Interviewer: The target is a DUF1858 domain-containing protein from Carnobacteriaceae, possibly just one domain of it, and the binder is a nanobody.

Target sequence: MKEISLNDTVYDTVSKHPEVREVIVGLGFSPLRDDKMLQTAGRMMTLGKAAKQFGISYETIVTTMQNNGFQVKEKHL

Starting nanobody: EVQLVESGGGLVQAGESLRLSCAASGSIAWMLLVGWYRQPPGKQREGVAAIDINDDIKYAESVKGRFAISKANAKNTVYLQMNSLRPEDTAVYYCKVTYAGDDYWGQGTQVTVSS

Predicted starting complex, target first:
């Protein structure tokens, strides 16, 4: 099972694991489907910070990532 | 294309307060930067306050402690609370956003502060 870190930027996470982009879009980050958004906002935000700002719980992130073949390195946001 | 409409400007006495609003046609939660600029009479446009996508806020030195920027993501609206207004705050105030690598500006709202 692949691993991701909530402390990596969204851009870096998607660069390492391109398939995660659609997973993140499905969590409610639909603007990140736009390449310009990934290149701008995605470079400024970590996945953990984005989750906090948009009200996505740690449990929701972990469950979603696990259902898509990813373990989350951190035990909390 | 993001459209921005400012409101809340007007004529006030020194020491009074005003609250400016900027309604955006798109989701401000995803804007890299939202902010307020002003152009005093006969001067160049200058930055006043900005809030980035991570909610980090910056102010011009001349307004620190008197002005407060905020945003309401659910309403797609950016606010500038202006307290303890001075005649030198007289300017056209513009809303600006940065989205997907592009800058968008509102048409401006006049703020006039008389002594």

What is the site like?

Designer: It is mostly helical, with hydrophobic residues such as the target's M37, M44, M45 and F54 alongside polar K36, T40, K49 and Q53. The nanobody starts out touching it through A29, W30 and L32 in CDR1, I53 and N54 in CDR2, and Y99 and A100 in CDR3. Numbering runs sequentially along each chain, with no antibody scheme. All structures and binding effects here are computed, not measured.

Interviewer: What happens when the nanobody takes A29I, N54Q and Y99I together?

Designer: They are predicted to stabilize the complex, and this variant becomes the running best. A29 touched only the target's F54, while the longer I29 also reaches Q53. Q54 keeps the hydrogen bond to the target's M44 backbone but leaves K49, and I99 replaces tyrosine against M37. Nearby, W30 gains the target's A41 and A50, and the binder's L32 trades M44 for T40. Closer hydrophobic packing may help, though no single mutation can take the credit.

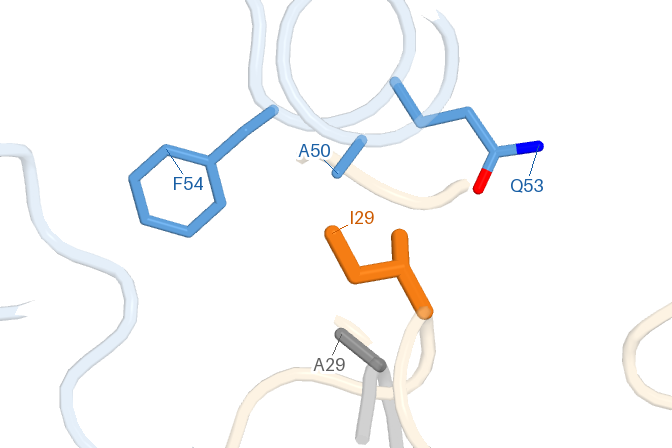
A29I is shown by the target's A50, Q53 and F54, with the old side chain gray, the new one orange and target residues blue. In every panel, a dashed line is a polar contact in that particular model; the description keeps to bonds found in a majority of the models.

Interviewer: What about W30L, in CDR1?

Designer: It is predicted to destabilize the complex greatly. The tryptophan lies against the target's F29, P31, L32, M37, A41, M45 and A50, and with leucine the nanobody has no reliable placement. Leucine is hydrophobic too, but probably too small to replace the broad indole ring.

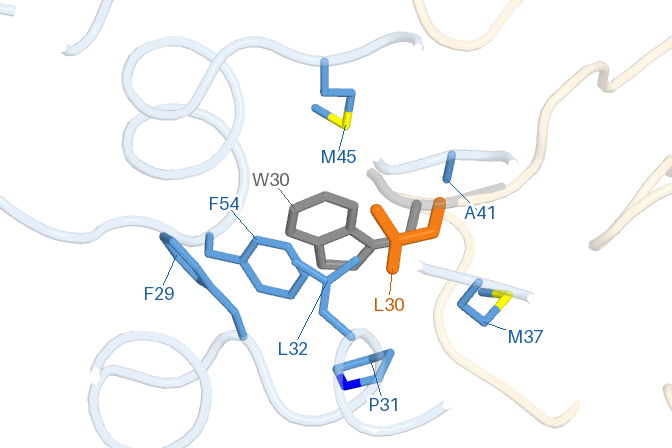
W30L is shown among target residues including F29, P31, L32 and M45.

Interviewer: And A100E with D102F, in CDR3?

Designer: A large destabilization is predicted. A100 rests against the target's K36. Glutamate keeps that contact and adds M37, but brings its negative charge near the target's D34, so repulsion is a plausible cause. Position 102 makes no lasting contact with either side chain, although F102 could still affect the loop.

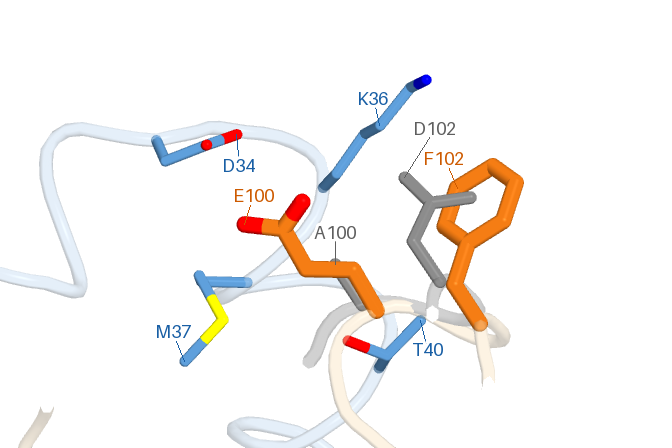
A100E and D102F are shown with the target's D34, K36, M37 and T40.

Interviewer: How does D55T in CDR2 fare?

Designer: Predicted stability is about the same, so the running best stands. D55 forms a salt bridge with the target's K49, whereas threonine only grazes Q53. New hydrogen bonds may compensate: the binder's Q54 bonds to K49, and its K71 and N73 to the target's Q53.

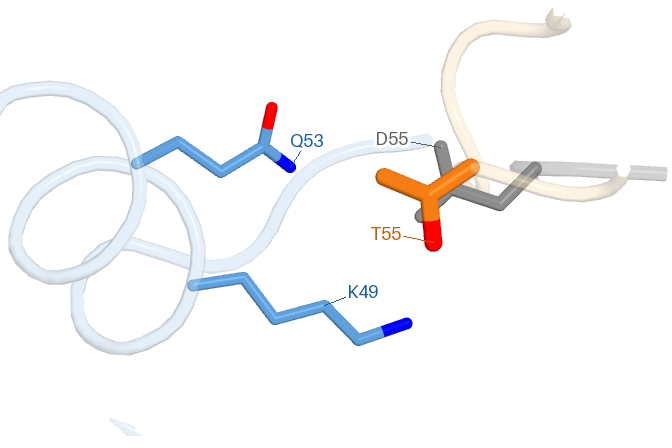
D55T is shown beside the target's K49 and Q53.

Interviewer: Suppose W30I, D55S and I99W come together.

Designer: That variant is predicted to destabilize the complex severely. It removes the tryptophan at 30, the salt bridge to the target's K49 and the isoleucine against M37, and its position on the target becomes uncertain. Given W30L, losing the indole could be enough, but the effects are not separated.

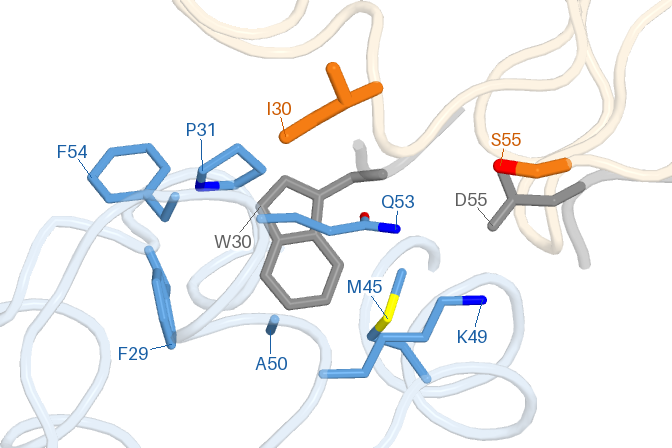
W30I and D55S are overlaid on the earlier design's pose, near target residues including F29, P31, M45 and K49.

Interviewer: What does M31F do?

Designer: It is predicted to stabilize the complex greatly, giving a new running best. Neither methionine nor phenylalanine at this CDR1 position holds a contact with the target, and the only addition is between the binder's I29 and the target's A50. The ring might brace the loop, but the contacts do not explain so large a gain.

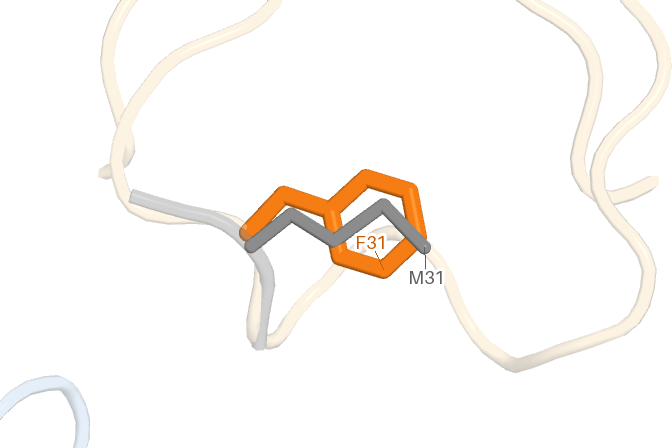
M31F is shown with no target residue close enough to draw.

Interviewer: What about A100L?

Designer: The prediction is a strongly destabilized complex. Alanine sits against the target's K36, while the leucine variant finds no convincing pose. Together with the variant carrying glutamate, this suggests there is little room here for a larger side chain.

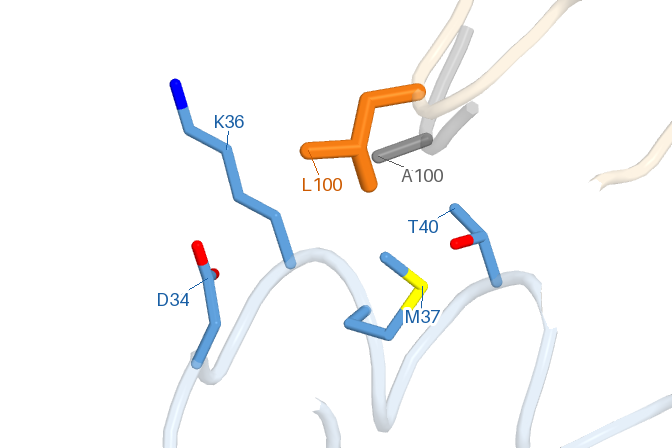
A100L is shown near the target's D34, K36, M37 and T40.

Interviewer: And L32S with Q54N?

Designer: Together they are predicted to destabilize the complex sharply. The binder's L32 covers the target's T40 and A41, and Q54 touches M44 and bonds to its backbone. The variant cannot be placed with confidence. Serine gives up hydrophobic surface and asparagine shortens the reach, so either could contribute.

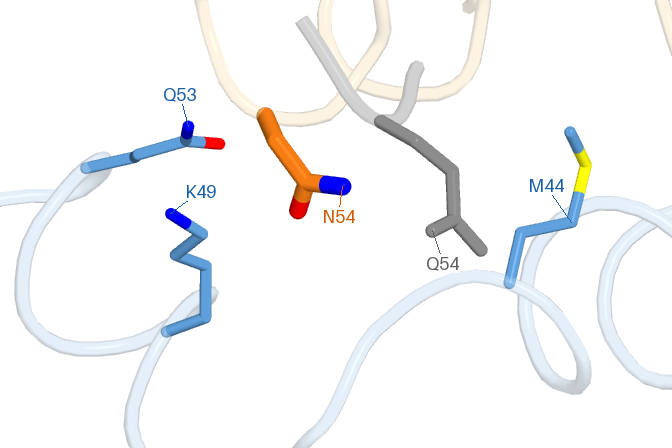
Q54N is shown with the target's M44, K49 and Q53.

Interviewer: What comes of D55H and I99L?

Designer: They are predicted to leave the complex far less stable. Histidine exchanges the salt bridge with the target's K49 for contact with Q53, while leucine still meets M37. Since D55T lost that bridge at little cost, histidine's bulk or leucine's different branching may matter more, but the contacts leave this open.

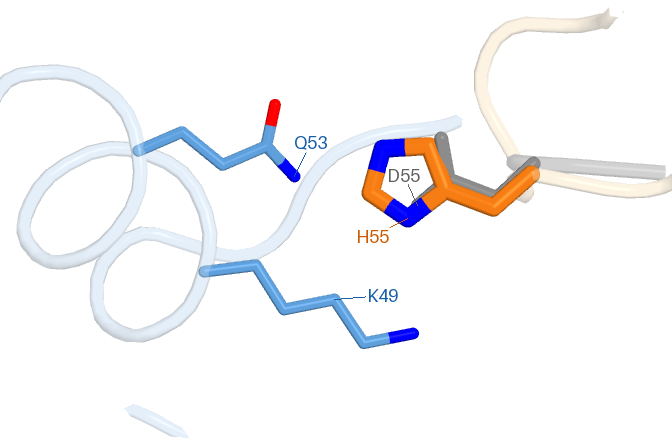
D55H is shown next to the target's K49 and Q53.

Interviewer: How about D55E with G101Y?

Designer: This pair is predicted to stabilize the complex, and it is carried forward as the running best. Glycine had no steady contact, whereas Y101 lies against the target's K36 and T40, where a ring can cover lysine's hydrocarbon stem and threonine's methyl group. E55 gives up the salt bridge and just brushes K49 and Q53, and W30 loses the target's M37. The tyrosine looks the likelier source of the gain, though it is not tested alone.

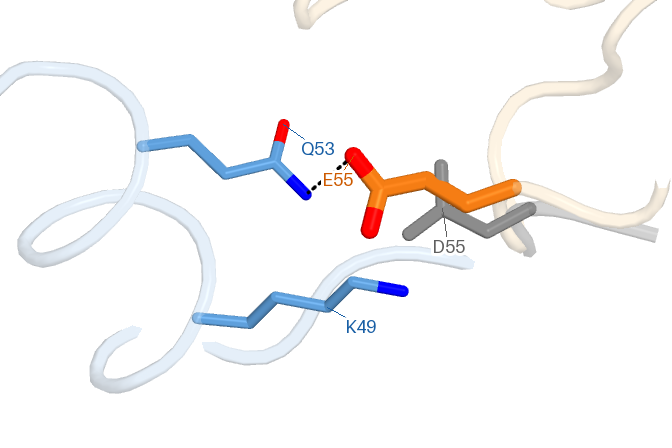
D55E is shown alongside the target's K49 and Q53.

Interviewer: What happens with S27D and L32F, both in CDR1?

Designer: Heavy destabilization is predicted. The binder's F32 keeps the target's T40 and A41 and adds M44, while D27 loses serine's faint contact with F54. The rest of the loop rearranges: I29 leaves the target's A50, Q53 and F54, and W30 picks up Q53 and F54. The bulkier ring or the new charge may be pushing CDR1 out of place.

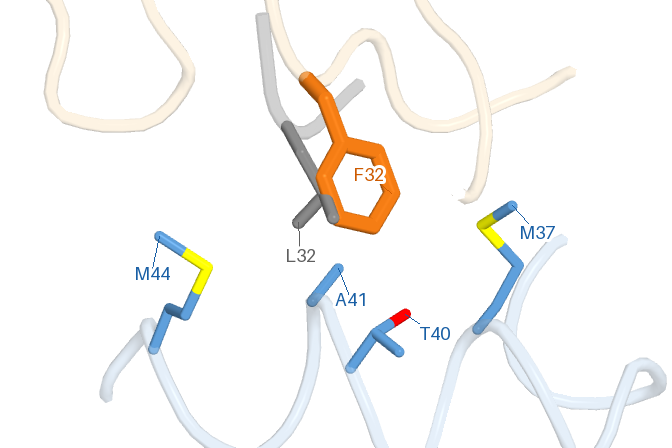
L32F is shown with the target's M37, T40, A41 and M44.

Interviewer: And L32I alone?

Designer: Predicted stability hardly changes, and the running best keeps leucine. Isoleucine holds the target's T40 and A41 and also reaches M44, while the binder's K71 gains a hydrogen bond to Q53. This spot seems to accept either aliphatic side chain, and the extra contacts bring no clear benefit.

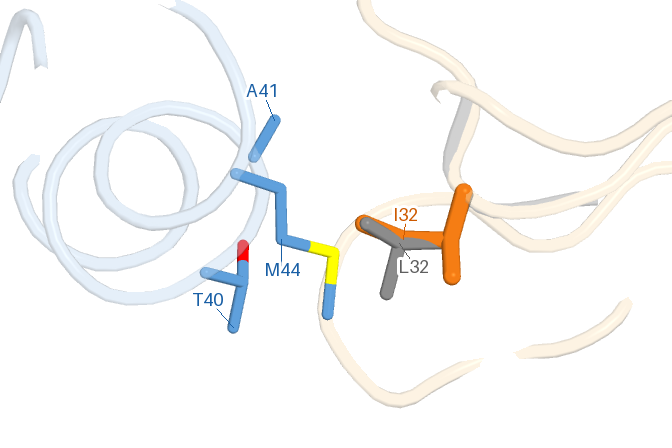
L32I is shown by the target's T40, A41 and M44.

Interviewer: What if Q54N, E55D and Y101G restore those starting residues?

Designer: They are predicted to destabilize the complex greatly. N54 keeps the bond to the target's M44 backbone and adds hydrogen bonds to K49, and D55 bonds to Q53. However, G101 loses the target's K36 and only skims T40, and I29 leaves A50. The added polar bonds apparently cannot make up for the lost packing.

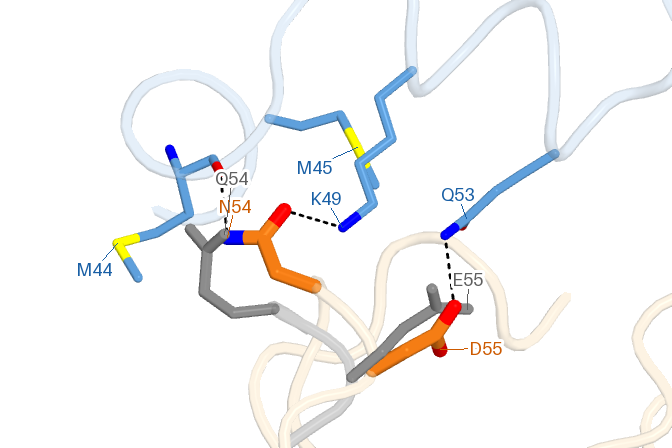
Q54N and E55D are shown with the target's M44, M45, K49 and Q53.

Interviewer: What does I53N do in CDR2?

Designer: A far less stable complex is predicted. Isoleucine nestles against the target's A41, M44 and M45, and with asparagine no dependable pose emerges. A polar amide is probably a poor match for this patch, whose side chains offer it no good hydrogen-bond partners.

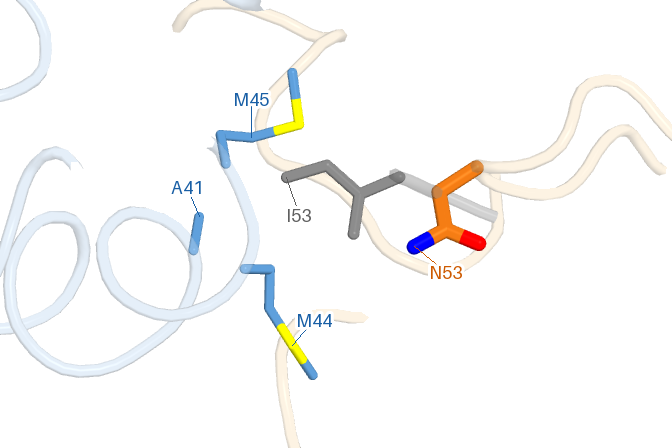
I53N is shown among the target's A41, M44 and M45.

Interviewer: And I53D, I99D and Y101F together?

Designer: The combination is predicted to destabilize the complex severely, leaving the binding geometry unresolved. Aspartates replace the isoleucines that met the target's A41, M44, M45 and M37, and burying charges there would be costly. F101 keeps the ring that lay against K36 and T40, so this variant says little about the tyrosine's hydroxyl.

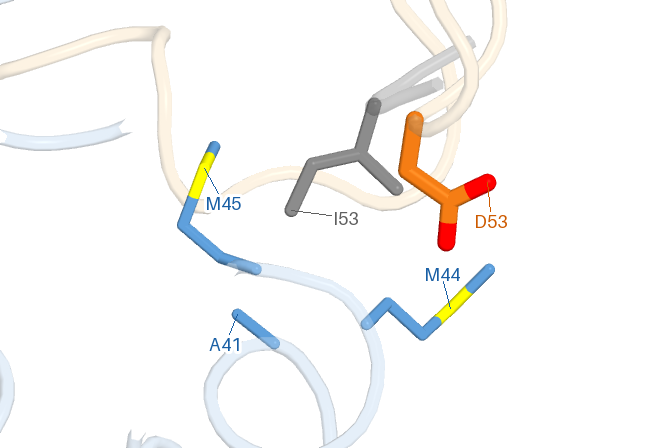
I53D is overlaid on the earlier design's pose, by the target's A41, M44 and M45.

Interviewer: How does I53V compare with the running best?

Designer: It is predicted to destabilize the complex, though less than asparagine does. Valine retains the target's M44 but loses A41 and M45, and the binder's I29 slips off A50. It has suitable chemistry, but being a carbon shorter it seems unable to fill the patch.

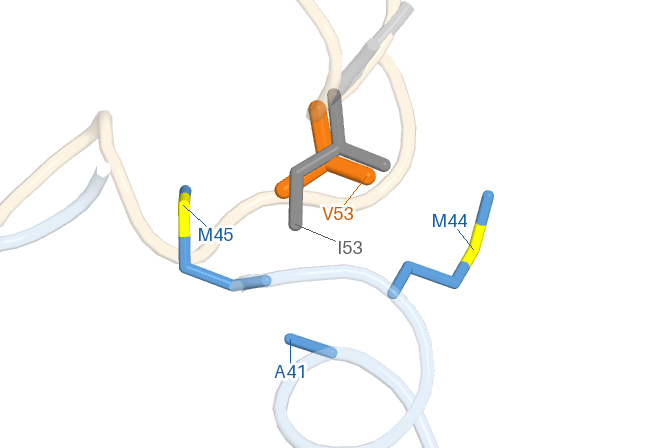
I53V is shown with the target's A41, M44 and M45.

Interviewer: What about I29L?

Designer: The predicted destabilization is large. Isoleucine contacts the target's A50, Q53 and F54, whereas leucine ends up at M37, and W30 now touches the target's V10. The binder appears to sit differently. Since these side chains are isomers, isoleucine's branch near the backbone may be what suits this position.

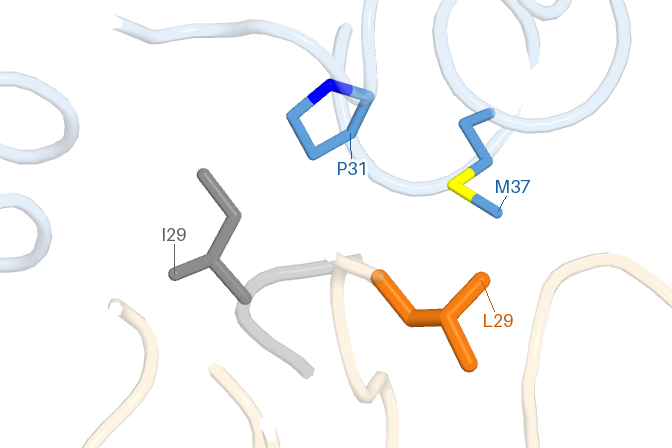
I29L is shown near the target's P31 and M37, with the old binder overlaid on the new pose.

Interviewer: And W30S with Y101I?

Designer: They are predicted to destabilize the complex greatly, with no trustworthy placement. Serine cannot span the hydrophobic surface around the target's F29, P31 and M45, and isoleucine removes the ring from K36 and T40. The result fits the other replacements of W30, though Y101I may add to the loss.

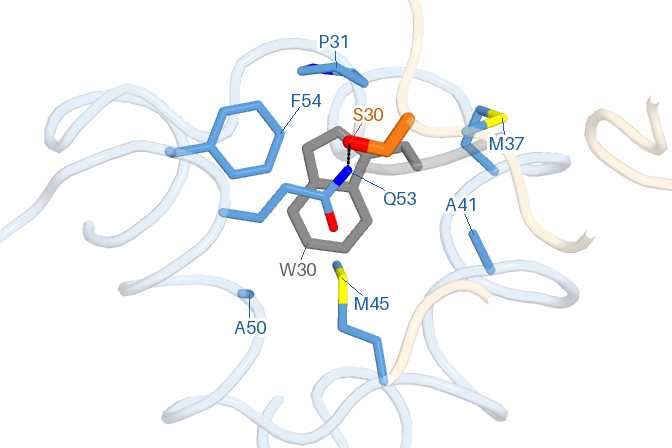
W30S is shown among target residues including P31, A41, M45 and A50.

Interviewer: What do L32A, A100T and Y101R do?

Designer: Again the complex is predicted to be strongly destabilized, and its arrangement is uncertain. Alanine offers less to the target's T40 and A41 than leucine, threonine may crowd K36, and arginine puts a positive charge where tyrosine met that lysine. Any of these could be responsible.

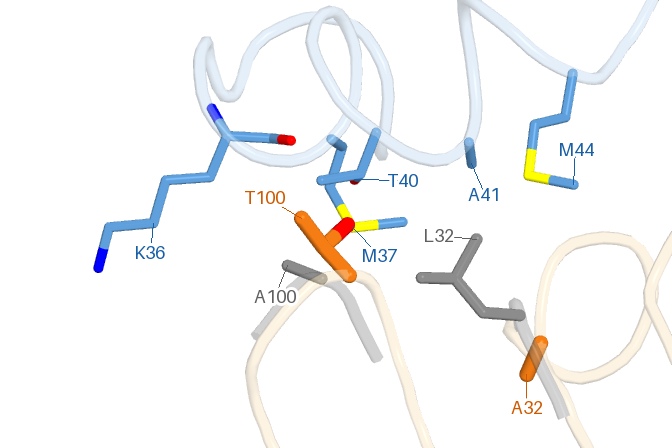
A100T and L32A are overlaid on the earlier design's pose, near the target's K36, M37, T40, A41 and M44.

Interviewer: Which design is best overall?

Designer: The one carrying A29I, M31F, N54Q, D55E, Y99I and G101Y. It is predicted to form a far more stable complex than the starting nanobody, with a confidently modelled interface.

Final nanobody: EVQLVESGGGLVQAGESLRLSCAASGSIIWFLLVGWYRQPPGKQREGVAAIDIQEDIKYAESVKGRFAISKANAKNTVYLQMNSLRPEDTAVYYCKVTIAYDDYWGQGTQVTVSS

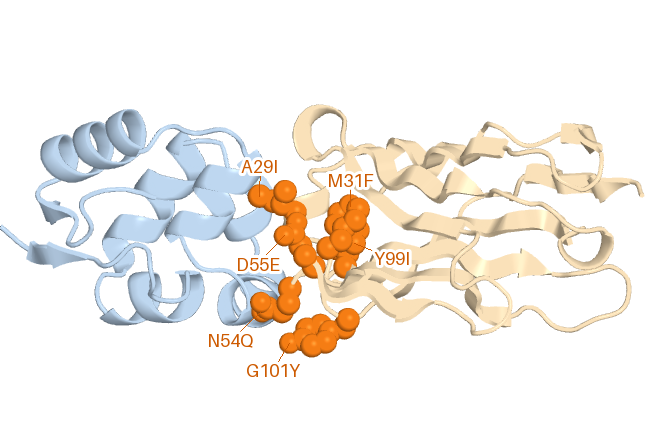
The whole final complex is shown with the target pale blue, the binder pale orange and the side chains that differ from the start as orange spheres.

Interviewer: So what does this target want from a binder?

Designer: The predictions favor closely fitted hydrophobic side chains. In CDR1, that means tryptophan at 30 against the target's F29, P31, L32, A41, M45 and A50, isoleucine at 29 against A50, Q53 and F54, and leucine or isoleucine at 32 over T40 and A41. Phenylalanine at 31 helps without a steady contact of its own.

In CDR2, they favor isoleucine at 53 against the target's A41, M44 and M45, with Q54 bonding to the M44 backbone. Position 55 needs no salt bridge. In CDR3, they favor a small alanine at 100, with I99 on the target's M37 and Y101 over K36 and T40, although the evidence for those two comes from combined mutations.

They argue against shrinking W30, putting shorter or polar residues at 53, enlarging A100, or bringing negative charge near the target's D34. Even isoleucine and leucine are not reliably interchangeable, and extra hydrogen bonds do not appear to replace good packing.